Biochemist: How does a small protein cover greasy helical surfaces while also satisfying the charged side chains around them? That is the problem posed by a MarR family winged helix-turn-helix transcriptional regulator from Clostridioides mangenotii.

The target sequence is: MVGRSKDETLGYYIRNISHELYYMGDQTLKSLEITNQQGRLLSVIYDSIMDGTEISRRFLEDFMHLKGPSVTSILRGLEEKGYIIRTTRKDDARAMVLTVTDKGERLVKEVRSVFSNVEQALQCGLNQEEKDMLMNLLAKVCRNLPEESKR

The starting minibinder, of 66 residues, is: SDEEIAILSGIAMLVYILARSEGKSSKEAVDIARDFLKANGIPDDLVDRAMDRFQDFASFPDPRNQ

Here is the predicted structure of the unmutated complex.
């Protein structure tokens, strides 16, 4: 295998780190038998309930950047898996009421714990000065990427 | 290219993680990563593609309605 320039070596590290994180995310979702969109929708529902934020169809559509039928399909999937309960208000049958089950809460917390542990591990051993330097170096790398100056 | 998108997505992920380490919400950190790419000269179409690939990782945010 022929070695390449220093810039390609740096790109390899960046890609490898991101690939490992994507893989871990995929494995977490696969082991939990949920889709990415199901996980996102469940998480925002959980947080909205905890924050006291009113949940409307428009709110969910805006958050997900999805149209009503797509949101409805994801909600149905979450309900079928036992993560949420969807009802209507007695005084307004058009008003959707969502609750997150104990199973749903455990799922949200499990996923977040895994990602939180990874985030801490990646920054472990970096002080603030080192984090600032990394940001500056990433900016330089970013500015070079659209350049074709070497070729 | 696909290689450029993969590298840009990796940069966005690292920026996201650093923002999260500083207490930013997941939504704020995604916005910071997107703005970081734009501010450093990445064309909008490449930013969109890199953020699309990256968003699978950032799917479990704690969005704030603030």
């Amino acid at each position: 295998m022929v070695g390449r320039s220093k810039d390609e070596t740096l790109g390899y590290y960046i890609r490898n780190i991101s690939h490992e994180l994507y893989y871990m995310g995929d494995q977490t979702l696969k082991s939990l038998e949920i889709t990415n969109q199901q996980g996102r929708l469940l998480s925002v529902i959980y947080d909205s309930i905890m924050d006291g934020t009113e949940i409307s169809r428009r709110f969910l559509e805006d958050f997900m950047h999805l149209k009503g039928p797509s949101v409805t399909s994801i909600l149905r999937g979450l309900e079928e898996k036992g993560y949420i309960i969807r009802t209507t208000r007695k005084d307004d049958a058009r008003a959707m009421v969502l609750t997150v089950t104990d199973k749903g809460e455990r799922l949200v917390k499990e996923v977040r714990s895994v990602f939180s542990n990874v985030e801490q591990a990646l920054q472990c051993g970096l002080n603030q000065e080192e984090k600032d330097m990394l940001m500056n170096l990433l900016a330089k790398v970013c500015r070079n990427l659209p350049e074709e100056s070497k070729r | 290219s696909d290689e450029e998108i993969a590298i840009l997505s990796g940069i966005a992920m690292l920026v996201y993680i650093l923002a999260r380490s500083e207490g930013k919400s997941s939504k704020e950190a995604v916005d910071i990563a997107r703005d970081f790419l734009k501010a450093n000269g990445i064309p909008d179409d490449l930013v969109d593609r890199a953020m699309d690939r990256f968003q699978d990782f950032a799917s479990f945010p704690d969005p704030r309605n603030q």

Structural biologist: Every structure and binding effect here is a computer prediction, not a measurement. The binder has three helices and approaches a mostly helical site. Replaced residues are always the binder's, and the partners they touch are the target's.

Biochemist: What happens with proline in place of Ala6, tyrosine in place of Phe57 and phenylalanine in place of Pro61?

Structural biologist: Ala6, in helix 1, touches Arg15; Phe57, in helix 3, lies against Tyr22 and Phe115; loop residue Pro61 hydrogen-bonds through its backbone to Arg112. Predicted affinity rises, making this the incumbent, the best design so far and the basis for further replacements. Pro6 still touches Arg15, Tyr57 adds a hydrogen bond to Glu119, and Phe61 covers Arg112 and Phe115. Either aromatic replacement could explain the gain.

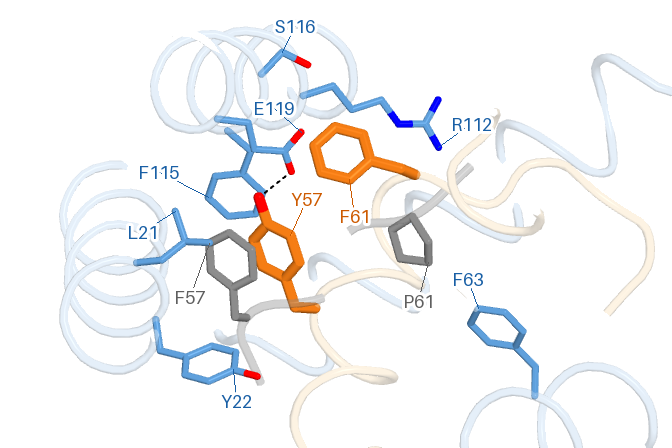
Tyrosine in place of Phe57 and phenylalanine in place of Pro61 near target Arg112, Phe115 and Glu119, with old side chains gray, new ones orange and target residues blue. Here and below, any dashes link polar atoms that lie close in one sampled model; the text follows the consensus of the predictions, so the two can differ.

Biochemist: And leucine in place of Ile7, with glutamine in place of both Ser21 and Asn40?

Structural biologist: Ile7 meets Gly11, Ile14 and Arg15, Ser21 hydrogen-bonds to Lys131, and Asn40, in helix 2, to Arg143. Predicted affinity falls sharply. No reliable binding mode emerges, so contacts cannot explain why.

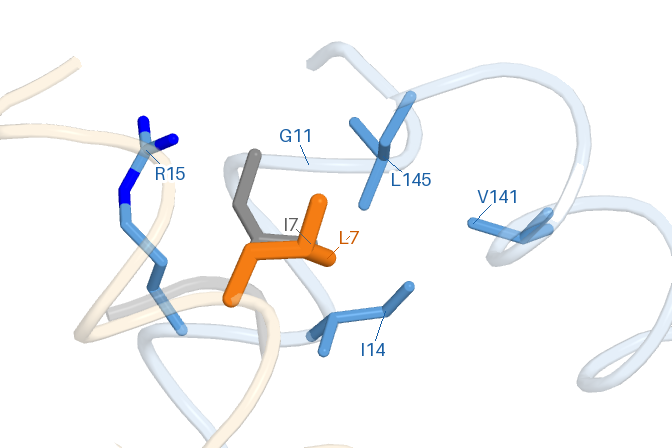
Leucine in place of Ile7, overlaid on the incumbent's pose near target Gly11, Ile14 and Arg15.

Biochemist: What about alanine in place of Ser9 and phenylalanine in place of Tyr57?

Structural biologist: Ser9 only grazes Tyr22, while Tyr57 bonds to Glu119. The pair is predicted to destabilize the complex. Ala9 has no lasting partner, and Phe57 keeps its aromatic neighbors but lacks the hydroxyl for Glu119, the likelier cost.

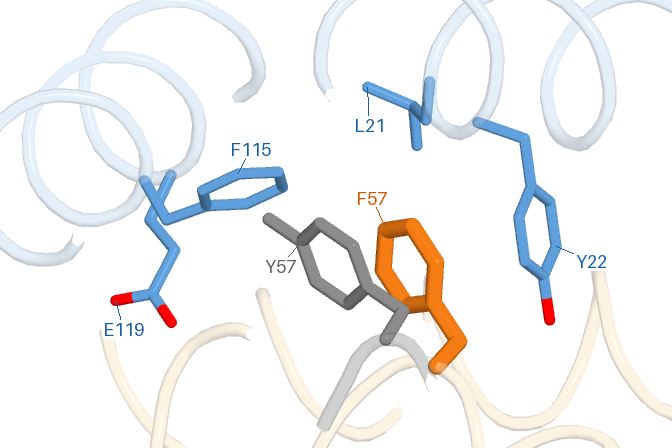
Phenylalanine in place of Tyr57, beside target Tyr22, Phe115 and Glu119.

Biochemist: Suppose aspartate goes in place of Ile7, glutamine in place of Ser21 and phenylalanine in place of Tyr57?

Structural biologist: The originals reach Ile14, Lys131 and Glu119, respectively. This design is far inferior by the score and has no dependable placement. A carboxylate beside nonpolar target Ile14 may contribute.

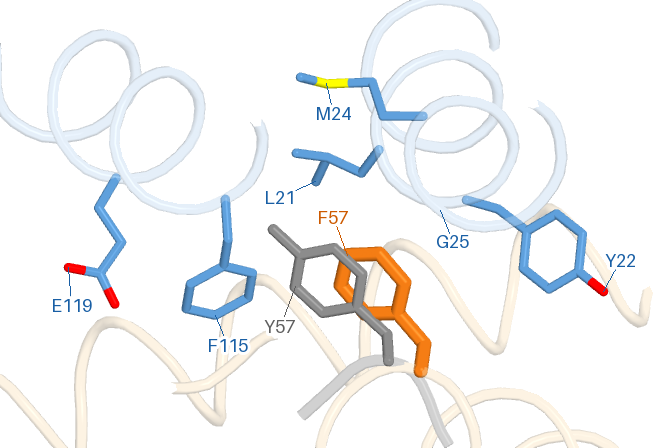
Phenylalanine in place of Tyr57, with target Leu21, Tyr22 and Glu119.

Biochemist: How about isoleucine in place of Leu46, histidine in place of Phe60 and glutamate in place of Asp62?

Structural biologist: Leu46 has no steady partner and Asp62 skims Asp47, but Phe60 nestles among Leu29, Asn36, Gly39, Arg40, Val111 and Phe115. Predicted affinity decreases greatly, leaving the arrangement uncertain. Histidine may be too polar for that pocket.

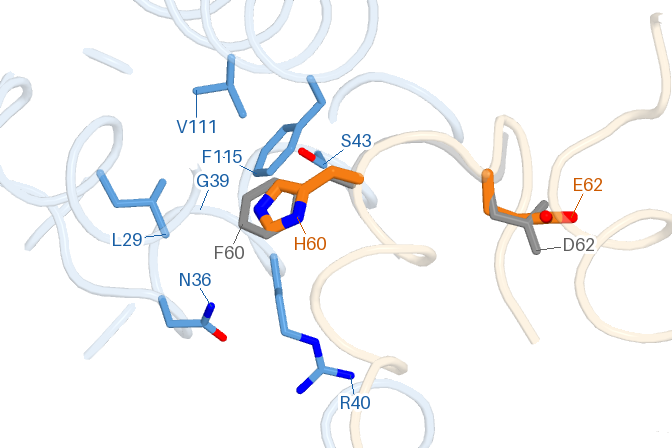
Histidine in place of Phe60 and glutamate in place of Asp62, near target Leu29, Val111 and Phe115.

Biochemist: Consider alanine in place of Glu22, histidine in place of Asp56 and tyrosine in place of Phe61.

Structural biologist: Glu22 hydrogen-bonds to Gln128 near the like-charged Asp132, Asp56 forms a salt bridge with Arg40, and Phe61 covers Arg112 and Phe115. Predicted affinity falls. Ala22 loses contact, His56 turns to Asn36, and Tyr61 trades Arg112 for Glu119. The lost polar pairings may outweigh the new contacts.

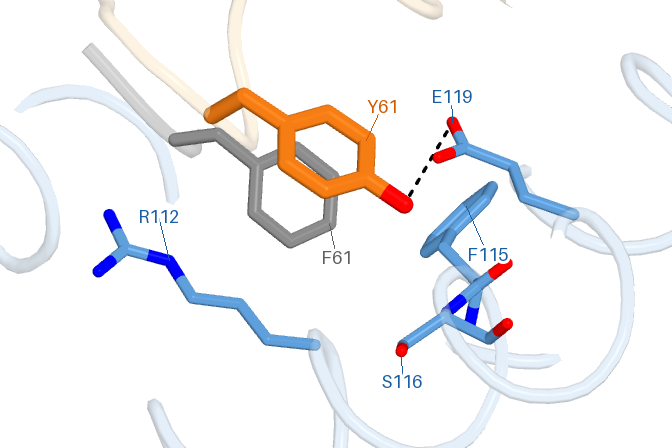
Tyrosine in place of Phe61, near target Arg112, Phe115 and Glu119.

Biochemist: What of leucine in place of Ser9, glutamate in place of Ile11 and phenylalanine in place of Val15?

Structural biologist: Ser9 brushes Tyr22, Ile11 sits among Ile14, Leu138, Val141 and Cys142, and Val15 meets Met135. The set is predicted to destabilize the complex severely. No trustworthy structure results, though burying a charge in that hydrophobic patch is a plausible cause.

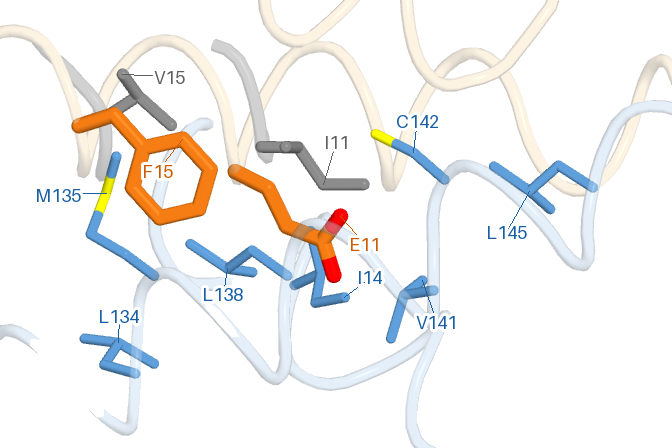
Glutamate in place of Ile11 and phenylalanine in place of Val15, overlaid on the incumbent's pose near target Met135 and Leu138.

Biochemist: And glutamine in place of Glu4, with valine in place of Ile42?

Structural biologist: Glu4 hardly reaches Ser149, and loop residue Ile42 rests on Cys142 and Pro146. Predicted affinity is essentially unchanged, so the incumbent stays. Gln4 settles against Ser149 while the smaller Val42 draws back, perhaps an even trade.

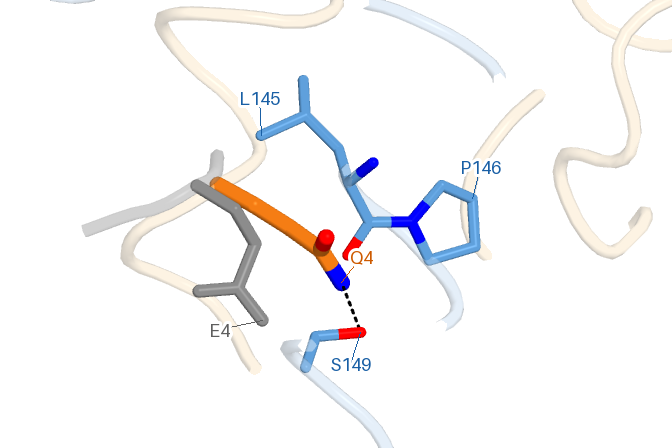
Glutamine in place of Glu4, near target Leu145, Pro146 and Ser149.

Biochemist: What follows from tyrosine in place of Leu37 and aspartate in place of Asn40?

Structural biologist: Leu37 grazes Cys142; Asn40 lies against Ala139, Cys142 and Arg143. Predicted affinity falls steeply, with no credible placement. Tyrosine's bulk or aspartate's charge could be responsible.

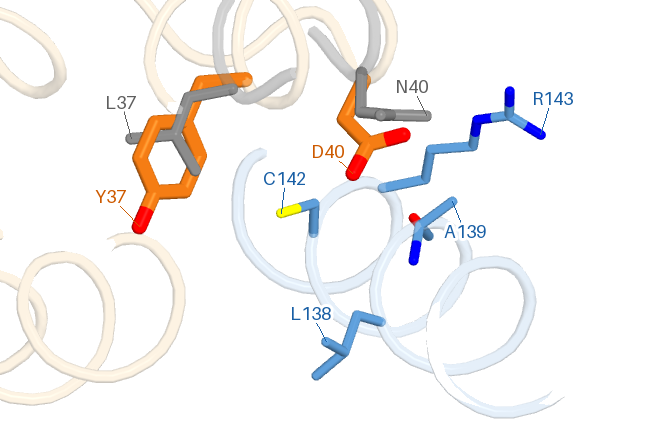
Tyrosine in place of Leu37 and aspartate in place of Asn40, overlaid on the incumbent's pose near target Cys142 and Arg143.

Biochemist: How about methionine in place of Ile7, proline in place of Arg53 and leucine in place of Phe54?

Structural biologist: Ile7 contacts Gly11, Ile14 and Arg15; Arg53 touches Tyr22 and pairs with Asp26; Phe54 skims Tyr22. This design is superior by the score and becomes the incumbent. Met7 exchanges Arg15 for Leu145, Pro53 keeps Tyr22 without the salt bridge, and Leu54's backbone hydrogen-bonds to Tyr22. Flexible methionine may fit the nonpolar surface better, though its contribution is not isolated.

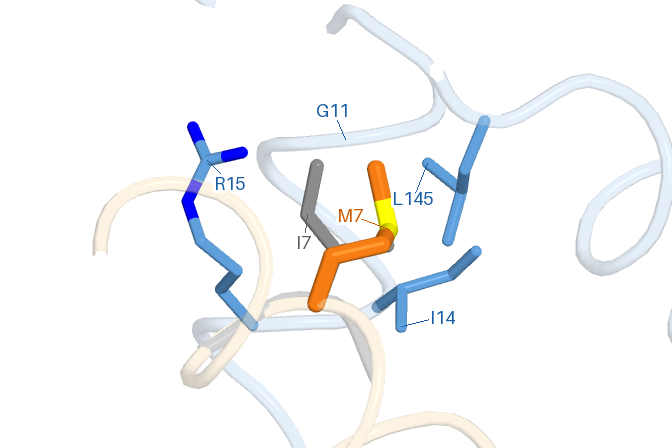
Methionine in place of Ile7, near target Gly11, Ile14 and Leu145.

Biochemist: Then glutamine in place of Ser21 and phenylalanine in place of Tyr57?

Structural biologist: Ser21 contacts Gln123 and Lys131, and Tyr57 bonds to Glu119. Predicted affinity decreases. Gln21 preserves both partners, which points toward the missing tyrosine hydroxyl, even though binder Tyr16 now bonds to Glu119.

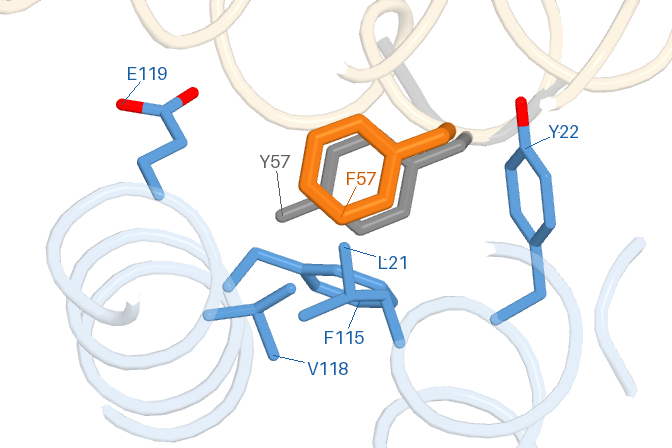
Phenylalanine in place of Tyr57, near target Phe115, Val118 and Glu119.

Biochemist: What about glutamine in place of Asn40 and asparagine in place of Asp56?

Structural biologist: Asn40 hydrogen-bonds to Arg143, and Asp56 pairs with Arg40. The design is about level by the score and is not carried forward. Gln40 retains the same partners, while Asn56 touches Arg40 and bonds to Asn36, possibly compensating for the lost salt bridge.

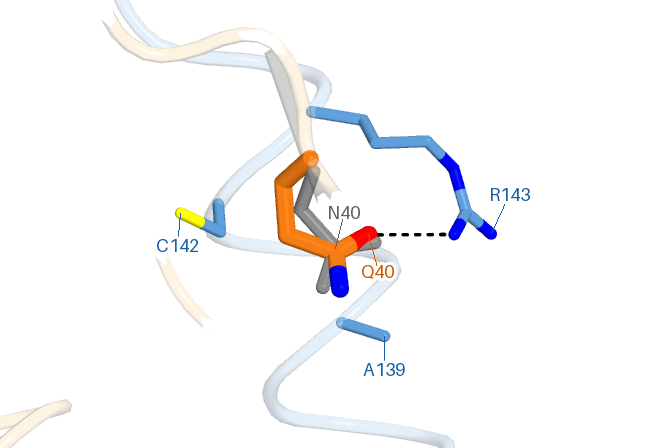
Glutamine in place of Asn40, near target Ala139, Cys142 and Arg143.

Biochemist: Take alanine in place of Gly10, glutamine in place of Asn40 and phenylalanine in place of Tyr57.

Structural biologist: Gly10 lightly touches Ile14 and Ser18, while Asn40 and Tyr57 bond to Arg143 and Glu119. There is a large fall in predicted affinity. Ala10 meets Ile14, Gln40 keeps its bond, Phe57 makes none, and binder Met13 leaves Ser18. The added methyl may nudge helix 1 aside, compounding the hydroxyl's loss.

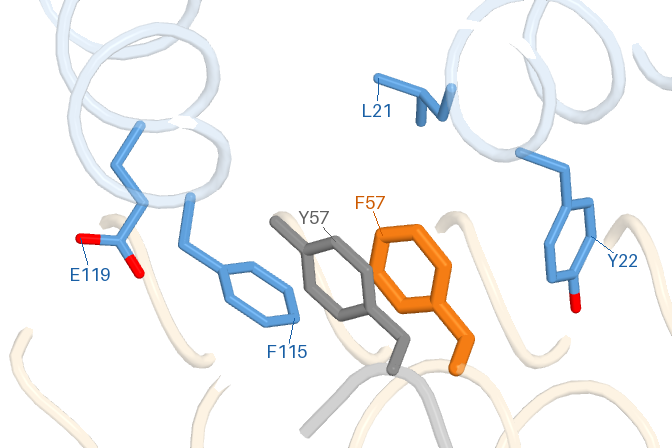
Phenylalanine in place of Tyr57, among target Tyr22, Phe115 and Glu119.

Biochemist: And phenylalanine in place of both Leu8 and Tyr57, with tyrosine in place of Ile42?

Structural biologist: Leu8 touches Leu145, Ile42 touches Cys142, and Tyr57 spans Tyr22, Phe115 and Glu119. Together the replacements are predicted to destabilize the complex strongly. Phe8 keeps Leu145 and Tyr42 bonds to Cys142's backbone, but Phe57 retains only Phe115. The added bulk may shift the binder off target Tyr22.

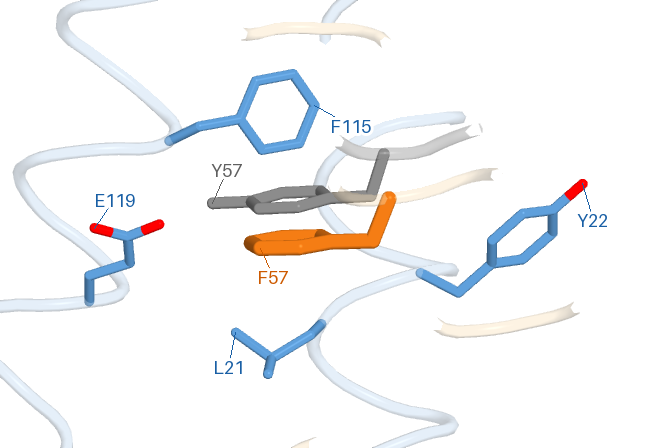
Phenylalanine in place of Tyr57, alongside target Leu21, Tyr22 and Phe115.

Biochemist: What about phenylalanine in place of Gly10, glutamine in place of Pro43 and isoleucine in place of Tyr57?

Structural biologist: Gly10 skims Ile14 and Ser18, loop residue Pro43 has no regular partner, and Tyr57 sits as before. By the score, this is far inferior. Phe10 contacts Ile14, Ile17 and Ser18, and Gln43 reaches the target's C-terminal end, yet Ile57 holds only Phe115. The new contacts apparently cannot make up for those lost.

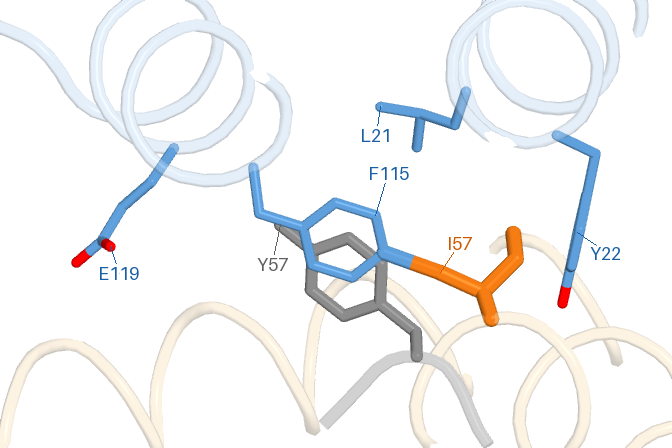
Isoleucine in place of Tyr57, near target Tyr22, Phe115 and Glu119.

Biochemist: And arginine in place of Pro53, with lysine in place of Ser59?

Structural biologist: Pro53 rests on Tyr22, and Ser59 hydrogen-bonds to Arg40. Predicted affinity increases, and this becomes the incumbent. Arg53 restores the salt bridge to Asp26, while Lys59 lies along Arg40 and Phe63 and bonds to the latter's backbone. Either long side chain could help by combining packing with a polar contact.

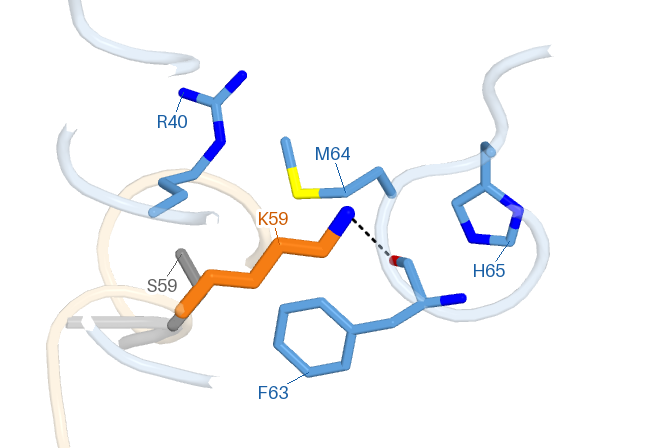
Lysine in place of Ser59, near target Arg40, Phe63 and Met64.

Biochemist: Suppose glutamate goes in place of Met7, proline in place of Leu18 and phenylalanine in place of Tyr57?

Structural biologist: Met7 meets Gly11, Ile14 and Leu145; Leu18 meets Lys131, Leu134 and Met135; Tyr57 bonds to Glu119. Predicted affinity decreases drastically, and the geometry is unresolved. Buried charge, a proline-distorted helix and the missing hydroxyl are all possible causes.

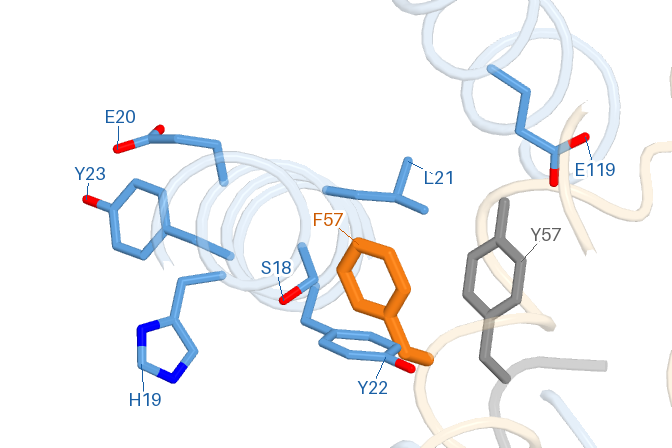
Phenylalanine in place of Tyr57, overlaid on the incumbent's pose near target Tyr22 and Glu119.

Biochemist: What of tryptophan in place of both Phe36 and Asp56, with valine in place of Phe61?

Structural biologist: Phe36, in helix 2, fits against Met135, Leu138, Ala139 and Cys142; Asp56 touches Arg40; Phe61 covers Arg112 and Phe115. The design is greatly inferior by the score, with no convincing docked structure. Tryptophan may be too large, or valine too small.

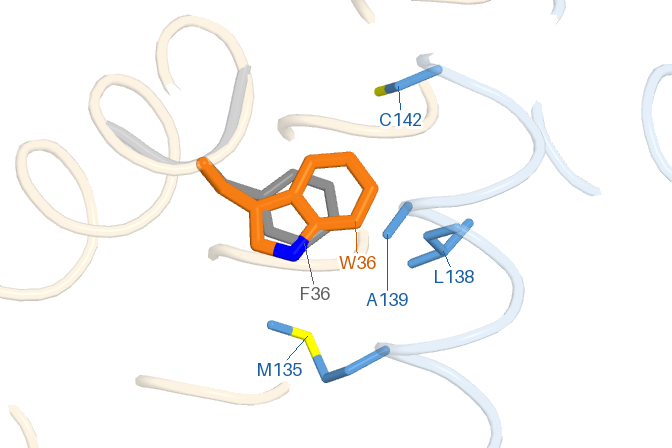
Tryptophan in place of Phe36, overlaid on the incumbent's pose near target Met135, Leu138 and Cys142.

Biochemist: Which design is best overall?

Structural biologist: The incumbent carrying Pro6, Met7, Leu54, Tyr57, Lys59 and Phe61, with the original Arg53 restored. Its interface is confidently modelled, and it is far superior to the start by the score.

Its sequence is: SDEEIPMLSGIAMLVYILARSEGKSSKEAVDIARDFLKANGIPDDLVDRAMDRLQDYAKFFDPRNQ

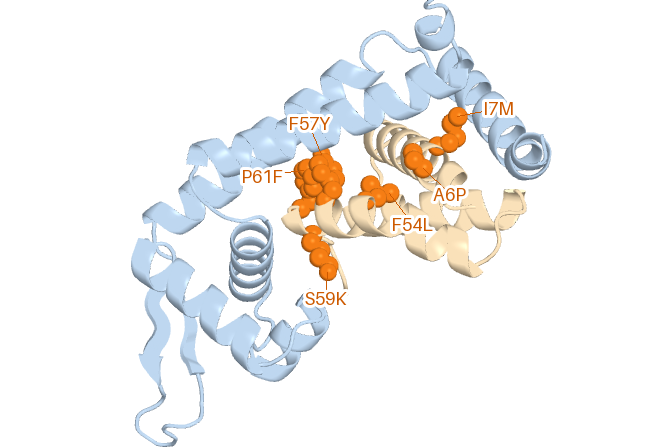
The whole final complex, with the target pale blue, the binder pale orange and side chains that differ from the start as orange spheres.

Biochemist: So what does this target want from a binder?

Structural biologist: Replacements come in groups here, so individual roles are inferred. The predictions favor a hydrophobic face of binder Met7, Ile11, Leu18 and Phe36 against target Ile14 and the helix bearing Met135, Leu138 and Leu145. They favor binder aromatics around target Phe115: Phe60, Phe61 and Tyr57, whose hydroxyl reaches Glu119. They also favor binder Arg53 opposite Asp26 and Lys59 beside Phe63, and accept either amide at binder position 40. They argue against acidic residues at binder positions 7 and 11, enlarging Gly10 or Phe36, proline in place of Leu18, a polar ring at 60, and giving up Tyr57.